A lysine on a loop between helices stands out at this site on 5-carboxymethyl-2-hydroxymuconate isomerase from Pseudomonadota. The binder is an antibody Fv, numbered sequentially along each chain. Nothing here is measured: the structures are computed, and each effect is judged from a prediction model's rating of the interface.

Target: MPHLIIEYSPGLFQPDDLAPTLAEANAALVASGAIQKEADLKSRMIALDTIRVGTEDALRGFVYAQLRVLPGRSEETRAAMTACVADVLRKRCGRPPGMQVQLSVEIVEMERASYVKEVL

Starting design: VH: QVQLVESGPALVKPTQTLTLTCSFSGFSFSTSIVGVSWIRQPPGKALEWLALILSSDTKYYSSSLKTRLTISKDTSKSQVVLTMTNMDPVDTATYYCARKDFNVDRGDRISELWGRGTLVTVSS VL: QPVLTQPPSASGTPGQRVTISCSGSSSNLEFNGVSWYQQVPGTAPKLLIYGNDDRSSGVPDRFSGSKSATSASLAISGLQSEDEADYYCAATVIDGAIQRVFGGGTKLTVL

In silico complex, binder last:
Amino acid sequence: MPHLIIEYSPGLFQPDDLAPTLAEANAALVASGAIQKEADLKSRMIALDTIRVGTEDALRGFVYAQLRVLPGRSEETRAAMTACVADVLRKRCGRPPGMQVQLSVEIVEMERASYVKEVL
Amino acid sequence: QVQLVESGPALVKPTQTLTLTCSFSGFSFSTSIVGVSWIRQPPGKALEWLALILSSDTKYYSSSLKTRLTISKDTSKSQVVLTMTNMDPVDTATYYCARKDFNVDRGDRISELWGRGTLVTVSS
Amino acid sequence: QPVLTQPPSASGTPGQRVTISCSGSSSNLEFNGVSWYQQVPGTAPKLLIYGNDDRSSGVPDRFSGSKSATSASLAISGLQSEDEADYYCAATVIDGAIQRVFGGGTKLTVL
């Protein structure tokens, strides 16, 4: 049931780095123990075409991850989960010369009553 | 085949530093998403988890022991090393290393492989 | 007291079904996967069950797991003499930091 959604601005990841980044993020989250069923963790990276950071014409980029989980985990557990993802992205995210890159990761709790999950 | 073997001293005096090595074959940290953990078991007592290192170099430690523990890897030697400072007789235990496989992109079930363990006695 | 509590012993006769429980707080168990290990005396532990109810490679179907918010269970059907061993539950907990904990273990005797 967890979903990991990683959005990134142009130039921060090469095509060959995408699959290893997802594999490492999933491994860190599973190792944290906050994922009951490892096969339920569904992760993707989304390349962005059009971005804007602030109001200045400066060389800027970002990587943003949203980890969507059902409610009920403690604040401490949610913080540990976002830290796991942030550590992986901090390591894997590129640093194009002259570009300031911002990293953000958050938990978003899903509504249990309207969430459908099944194996087809 | 993947194999893990623990090695280190059989006898350590109180206050000394213990260094344990987990030597393995059949996988590589540079090409696999895996983790190696250390677990100990005092004679006749329960298992106690100590630390985990992932191929990414992410590290986790037992909160009660983290000031005494250091885990590291040497990818070129296919080794993981655990250092535990200020040994005490209550640290007498069999120490195990274990591999956890976190790469499941082939749809295989998760597996763990444990070494045979090495007994460390802490006595003056 | 212990984060995960198991009965110290269990017993059964060949062919029976036995269960071994593992109790914890909802904050420790409700959202965390539970694993079960078998340890034959004098040997290293072997993973049986992960993710509450998934069998590890090579583990026969007669081993099964289940979990509620505060409890997990290992069930062994068709009990055999070679099932005599110590059984441990394990889970990850977060108390300041991510850590792995084991239950105290259950010695299963096959009568």

That lysine, target K37, begins in salt bridges with light D53 and D54. Each candidate is compared with the reference, the best design so far.

## Two tyrosines

Problem: What does light F31Y/D95Y do?

Solution: The predicted effect is neutral. In CDR-L1, Y31 keeps contact with target G72 and R73 and hydrogen-bonds to the P71 backbone. In CDR-L3, Y95 removes a negative charge near target E76 but only grazes it. The reference stays.

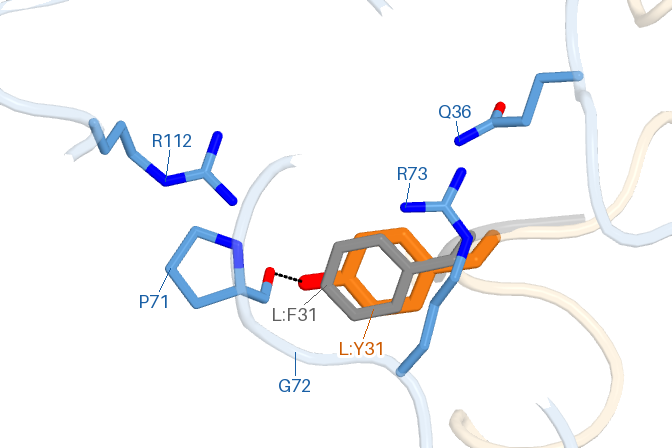
Light F31Y by target P71, G72 and R73, with the old side chain gray, the new orange and target residues blue. Throughout, dashed lines are the polar contacts of just the one model drawn; the discussion ignores those that don't recur across predictions.

## Heavy 54 and light 94

Problem: How does heavy L54Y with light I94L fare?

Solution: It is far less likely to bind, by the model, and cannot be placed reliably. Heavy L54 in CDR-H2 normally rests against target A31, and light I94 against E76, T77 and A80. Extra bulk or altered branching may fit these helices poorly.

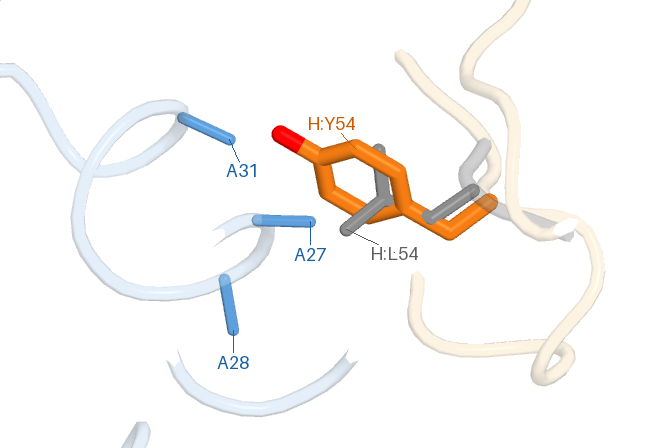
Heavy L54Y, laid onto the earlier pose, near target A27, A28 and A31.

## CDR-L1 and CDR-L2

Problem: What follows from light E30M/F31R/G51A/N52I?

Solution: The predicted effect is strongly negative, leaving the pose uncertain. In the reference, light E30, G51 and N52 hydrogen-bond with target Q36 or K37. Isoleucine cannot supply N52's side-chain bond, and R31 might repel target R73.

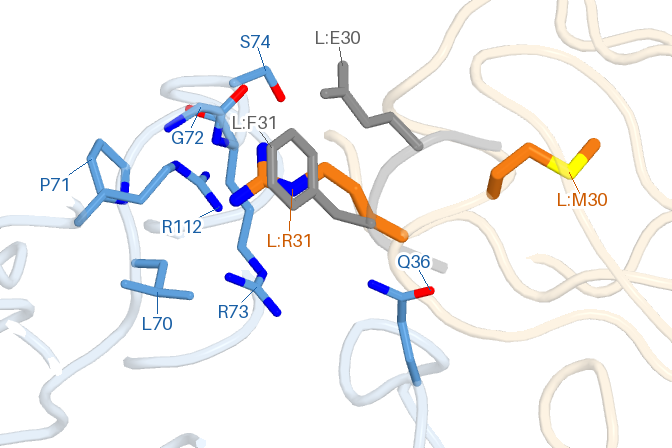
Light F31R/E30M, laid onto the earlier pose, near target Q36, P71 and R73.

## Leucine at light 95

Problem: What about light D95L alone?

Solution: It is expected to be a stronger binder and becomes the reference. L95 hardly reaches target E76, so the gain probably reflects relief from charge repulsion. Y95 also removes that charge without a gain, so side-chain shape or the accompanying F31Y may matter too.

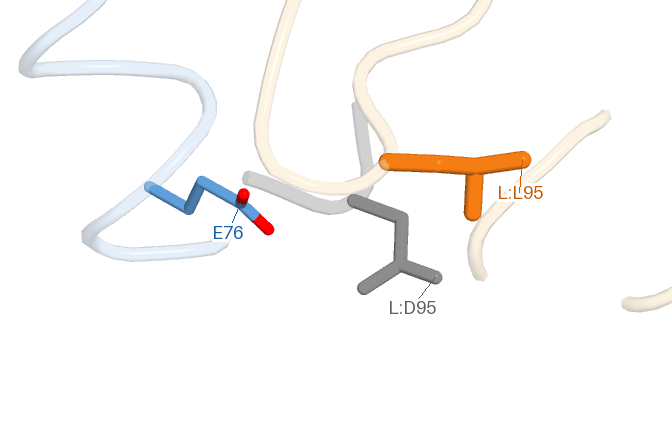
Light D95L beside target E76.

## Glutamines in CDR-H2

Problem: Does heavy S55Q/S56Q matter?

Solution: The candidate ties by the score. Heavy 55 still has no lasting contact, while Q56 keeps touching target E24 but loses the backbone hydrogen bond to K91. That bond appears dispensable, and the reference stands.

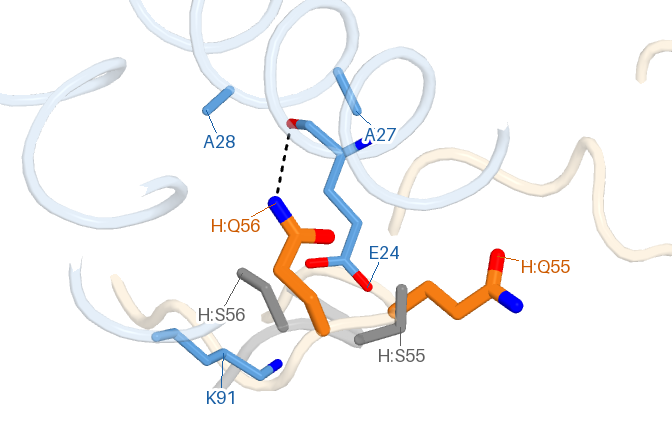
Heavy S55Q/S56Q near target E24 and K91.

## Tyrosine and glutamate in CDR-H2

Problem: How does heavy S55Y/S56E compare?

Solution: It is about as likely to bind, by the model, and is not kept. Y55 gains packing and a hydrogen bond with target E24, while E56 loses S56's contacts and only brushes K91. Gains and losses may cancel.

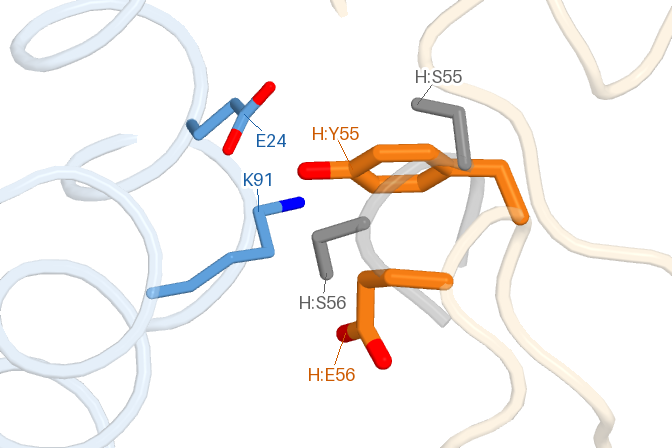
Heavy S55Y/S56E near target E24 and K91.

## Light 53 and 92

Problem: What does light D53Q/T92L bring?

Solution: A much weaker binder is expected, with no dependable pose. Glutamine cannot keep D53's salt bridge to target K37, and leucine may crowd target S32 and G33, where light T92 sits. Either could be responsible.

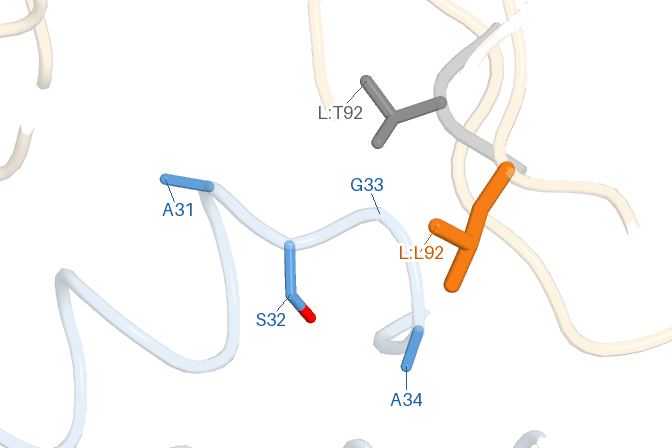
Light T92L near target A31, S32, G33 and A34.

## Valine in CDR-H1

Problem: What happens with heavy I33V?

Solution: The prediction is essentially unchanged, as is the reference. I33 lies against target A23 and E24, whereas the shorter valine skims A23 and A27. This packing seems to contribute little.

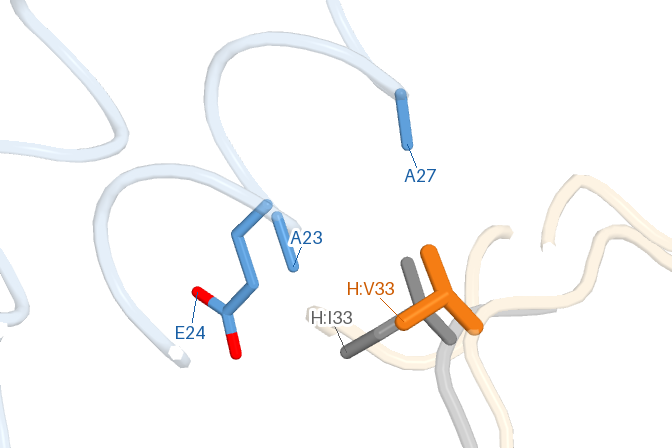
Heavy I33V near target A23, E24 and A27.

## CDR-H2 with the light loops

Problem: How does heavy L54F/S56R with light F31S/N52S do?

Solution: It is far inferior by the score, and its placement is unresolved. Serines remove the light ring against target G72 and R73 and the amide bonded to Q36. Heavy F54 adds bulk by target A31, and R56 could repel K91. The causes cannot be separated.

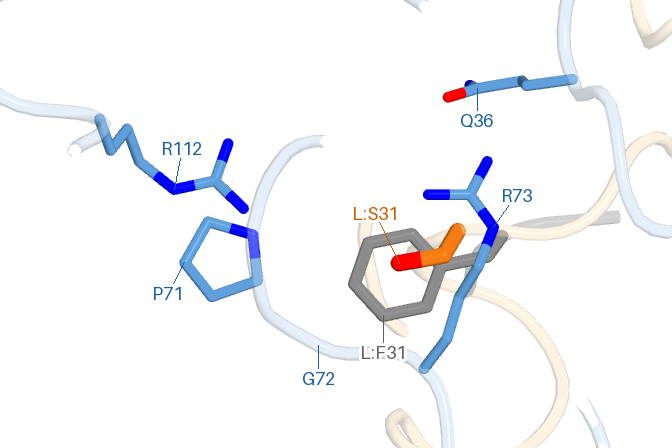
Light F31S near target Q36, G72 and R73.

## Proline at light 95

Problem: What is the effect of light L95P?

Solution: The predicted effect is negative. Both residues only graze target E76, but light I94 loses target A80, which light I98 picks up, and light N32 loses its hydrogen bond to the target G33 backbone. Proline's rigid backbone may shift CDR-L3.

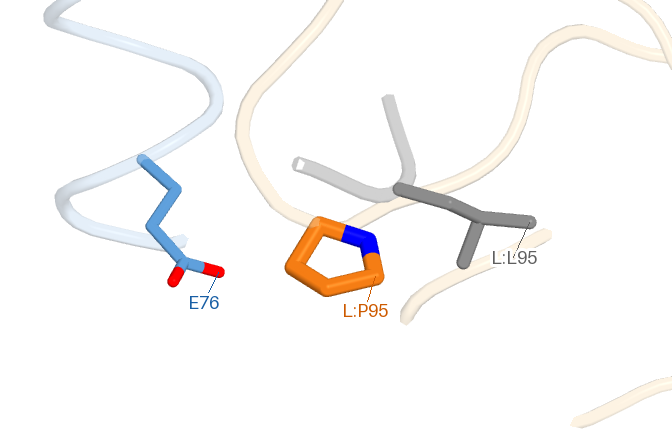
Light L95P beside target E76.

## Light 33 and 54

Problem: Does light G33S/D54G alter the prediction?

Solution: It comes out level by the score, so the reference holds. Light S33, like the glycine, just brushes the target loop, and a backbone hydrogen bond to target Q36 moves from light E30 to F31. G54 gives up one salt bridge to K37, suggesting that D53's may suffice.

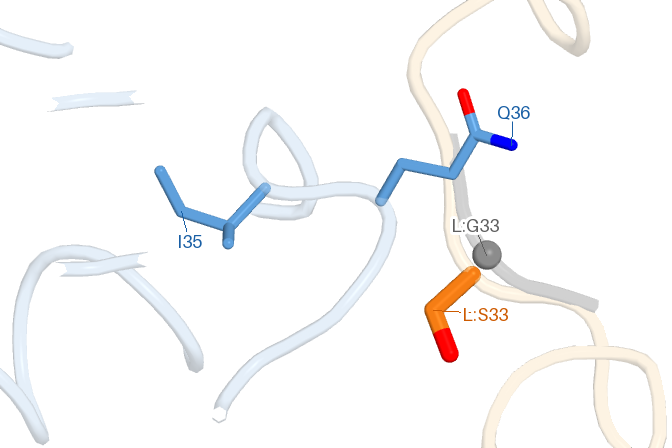
Light G33S near target I35 and Q36.

## Aromatics in both third loops

Problem: What comes of heavy F102Y with light L95F?

Solution: The pair is more likely to bind, by the model, and becomes the reference. Y102 extends the ring's contact from target A27 and V30 to A31, while F95 remains marginal at E76. Broader helix coverage is a plausible reason, though neither substitution is tested alone.

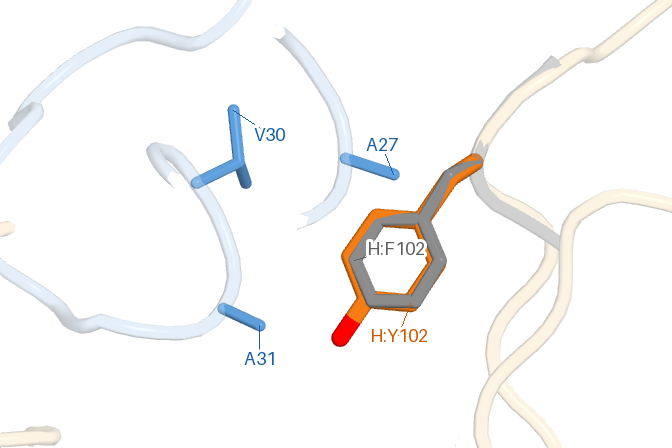
Heavy F102Y near target A27, V30 and A31.

## Glycine at light 94

Problem: How does light I94G fare?

Solution: The model expects a far weaker binder. Glycine loses target A80 and scarcely meets E76 and T77, and light N32's bond to target G33 disappears. Light I98 reaches A80 and heavy L54 reaches A28, but these seem poor replacements for a side chain against this helix.

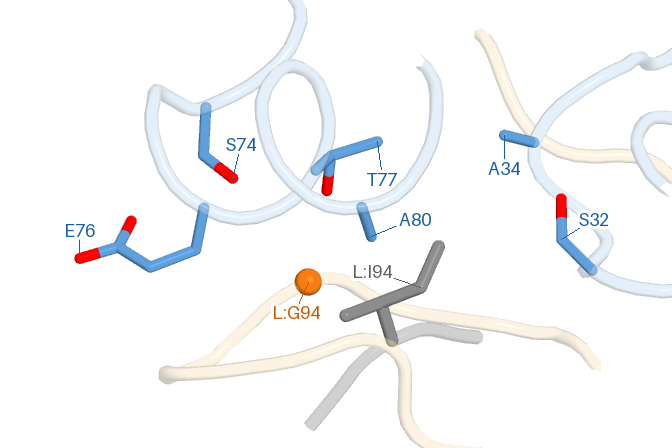
Light I94G near target E76, T77 and A80.

## CDR-H3 and CDR-L3

Problem: What does heavy D105S/R109Q with light I94V/F95L do?

Solution: It is superior by the score and is carried forward. V94, branched near the backbone like isoleucine, keeps target E76, T77 and A80, and light T92 regains target S32. Light 95 stays peripheral, and neither heavy position has a steady contact before or after. The contacts leave the gain largely unexplained.

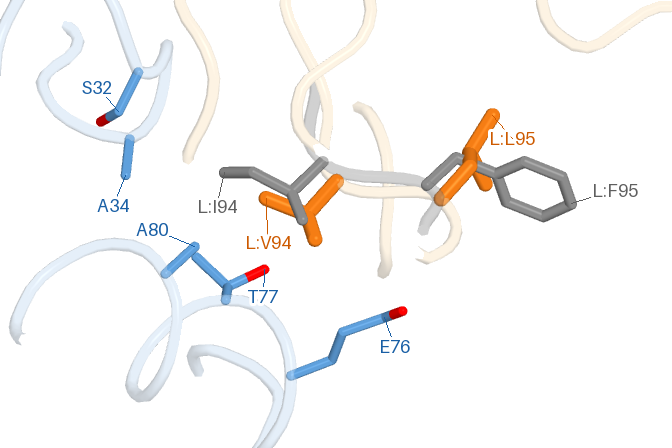
Light I94V/F95L near target E76, T77 and A80.

## Heavy 33 and three light positions

Problem: What about heavy I33V with light G33Y/G51N/D53N?

Solution: Binding is much less likely, by the model, and no reliable pose emerges. I33V alone is neutral in an earlier reference, which points toward the light chain. Replacing two glycines may crowd the target's Q36 and K37 loop, and N53 lacks the charge for a salt bridge.

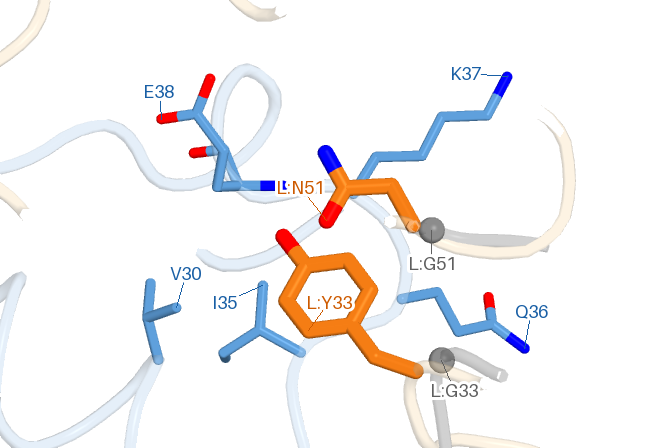
Light G33Y/G51N near target I35, Q36 and K37.

## Heavy 33 and 56, light 94 and 96

Problem: How does heavy I33L/S56K with light V94L/G96P compare?

Solution: The predicted effect is sharply negative. L94 leaves target E76, T77 and A80 for A34, and P96, lacking a backbone NH, loses glycine's hydrogen bond to E76. Heavy L33 adds target A27, but K56 loses the K91 bond and approaches the like-charged target R92. Displacement of CDR-L3 is a likely contributor.

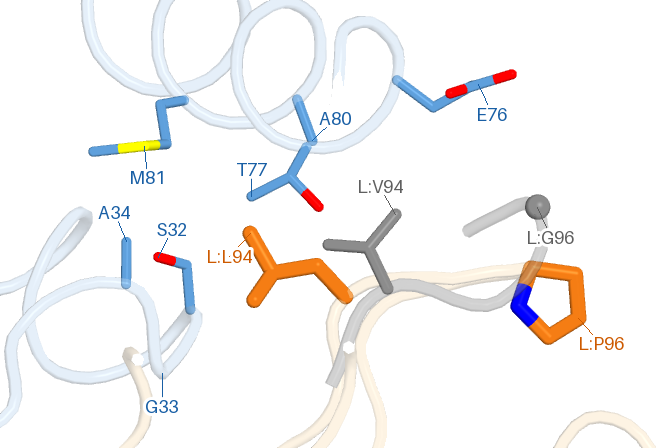
Light V94L/G96P near target A34, E76, T77 and A80.

## Across the light loops

Problem: What results from light F31Y/D53Y/T92L/G96K?

Solution: The candidate is far inferior by the score, with no trustworthy pose. Y31 is tolerated in an earlier pairing, so suspicion falls on losing D53's charge at target K37, adding bulk by target S32 and G33, or replacing the flexible glycine bonded to E76.

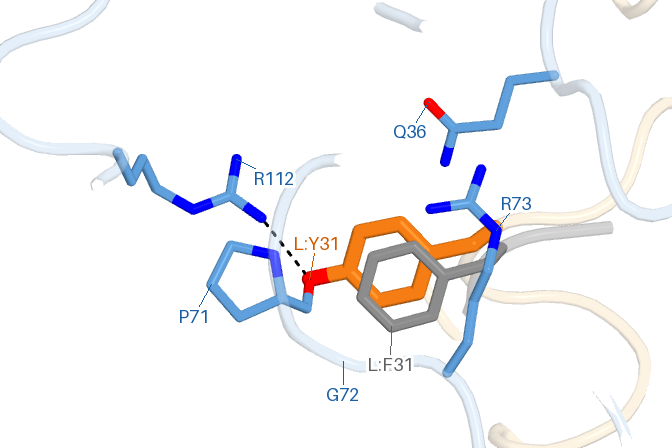
Light F31Y near target P71, G72 and R73.

## The overall best

The best design carries heavy F102Y/D105S/R109Q and light I94V/D95L. It is expected to be a much stronger binder than the start, with a moderately confident predicted interface.

Final design: VH: QVQLVESGPALVKPTQTLTLTCSFSGFSFSTSIVGVSWIRQPPGKALEWLALILSSDTKYYSSSLKTRLTISKDTSKSQVVLTMTNMDPVDTATYYCARKDYNVSRGDQISELWGRGTLVTVSS VL: QPVLTQPPSASGTPGQRVTISCSGSSSNLEFNGVSWYQQVPGTAPKLLIYGNDDRSSGVPDRFSGSKSATSASLAISGLQSEDEADYYCAATVVLGAIQRVFGGGTKLTVL

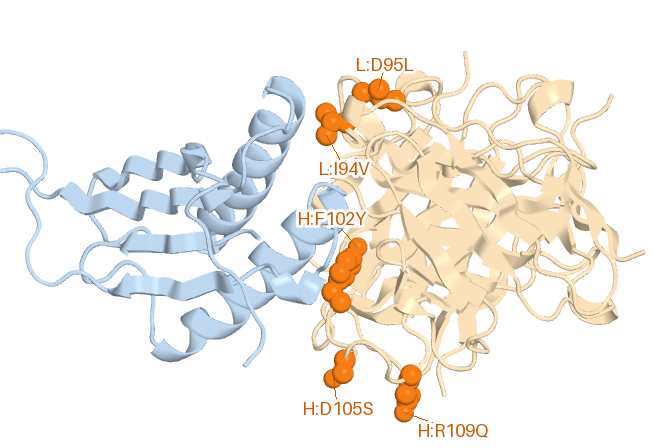
The final complex, with the target pale blue, the binder pale orange and side chains that differ from the start as orange spheres.

The predictions favor valine or isoleucine at light 94, against target E76, T77 and A80, and an uncharged residue such as leucine at light 95. The best design also sets a heavy 102 tyrosine across target A27, V30 and A31, and a light 31 ring against G72 and R73. Heavy 33, 55 and 56 and light 54 appear more forgiving.

The predictions also favor keeping light D53's charge at target K37, N52's amide at Q36, small residues at light 51, 92 and 96, and leucine at heavy 54, although these are changed only in combinations. They disfavor glycine and probably leucine at light 94, and aspartate or proline at light 95.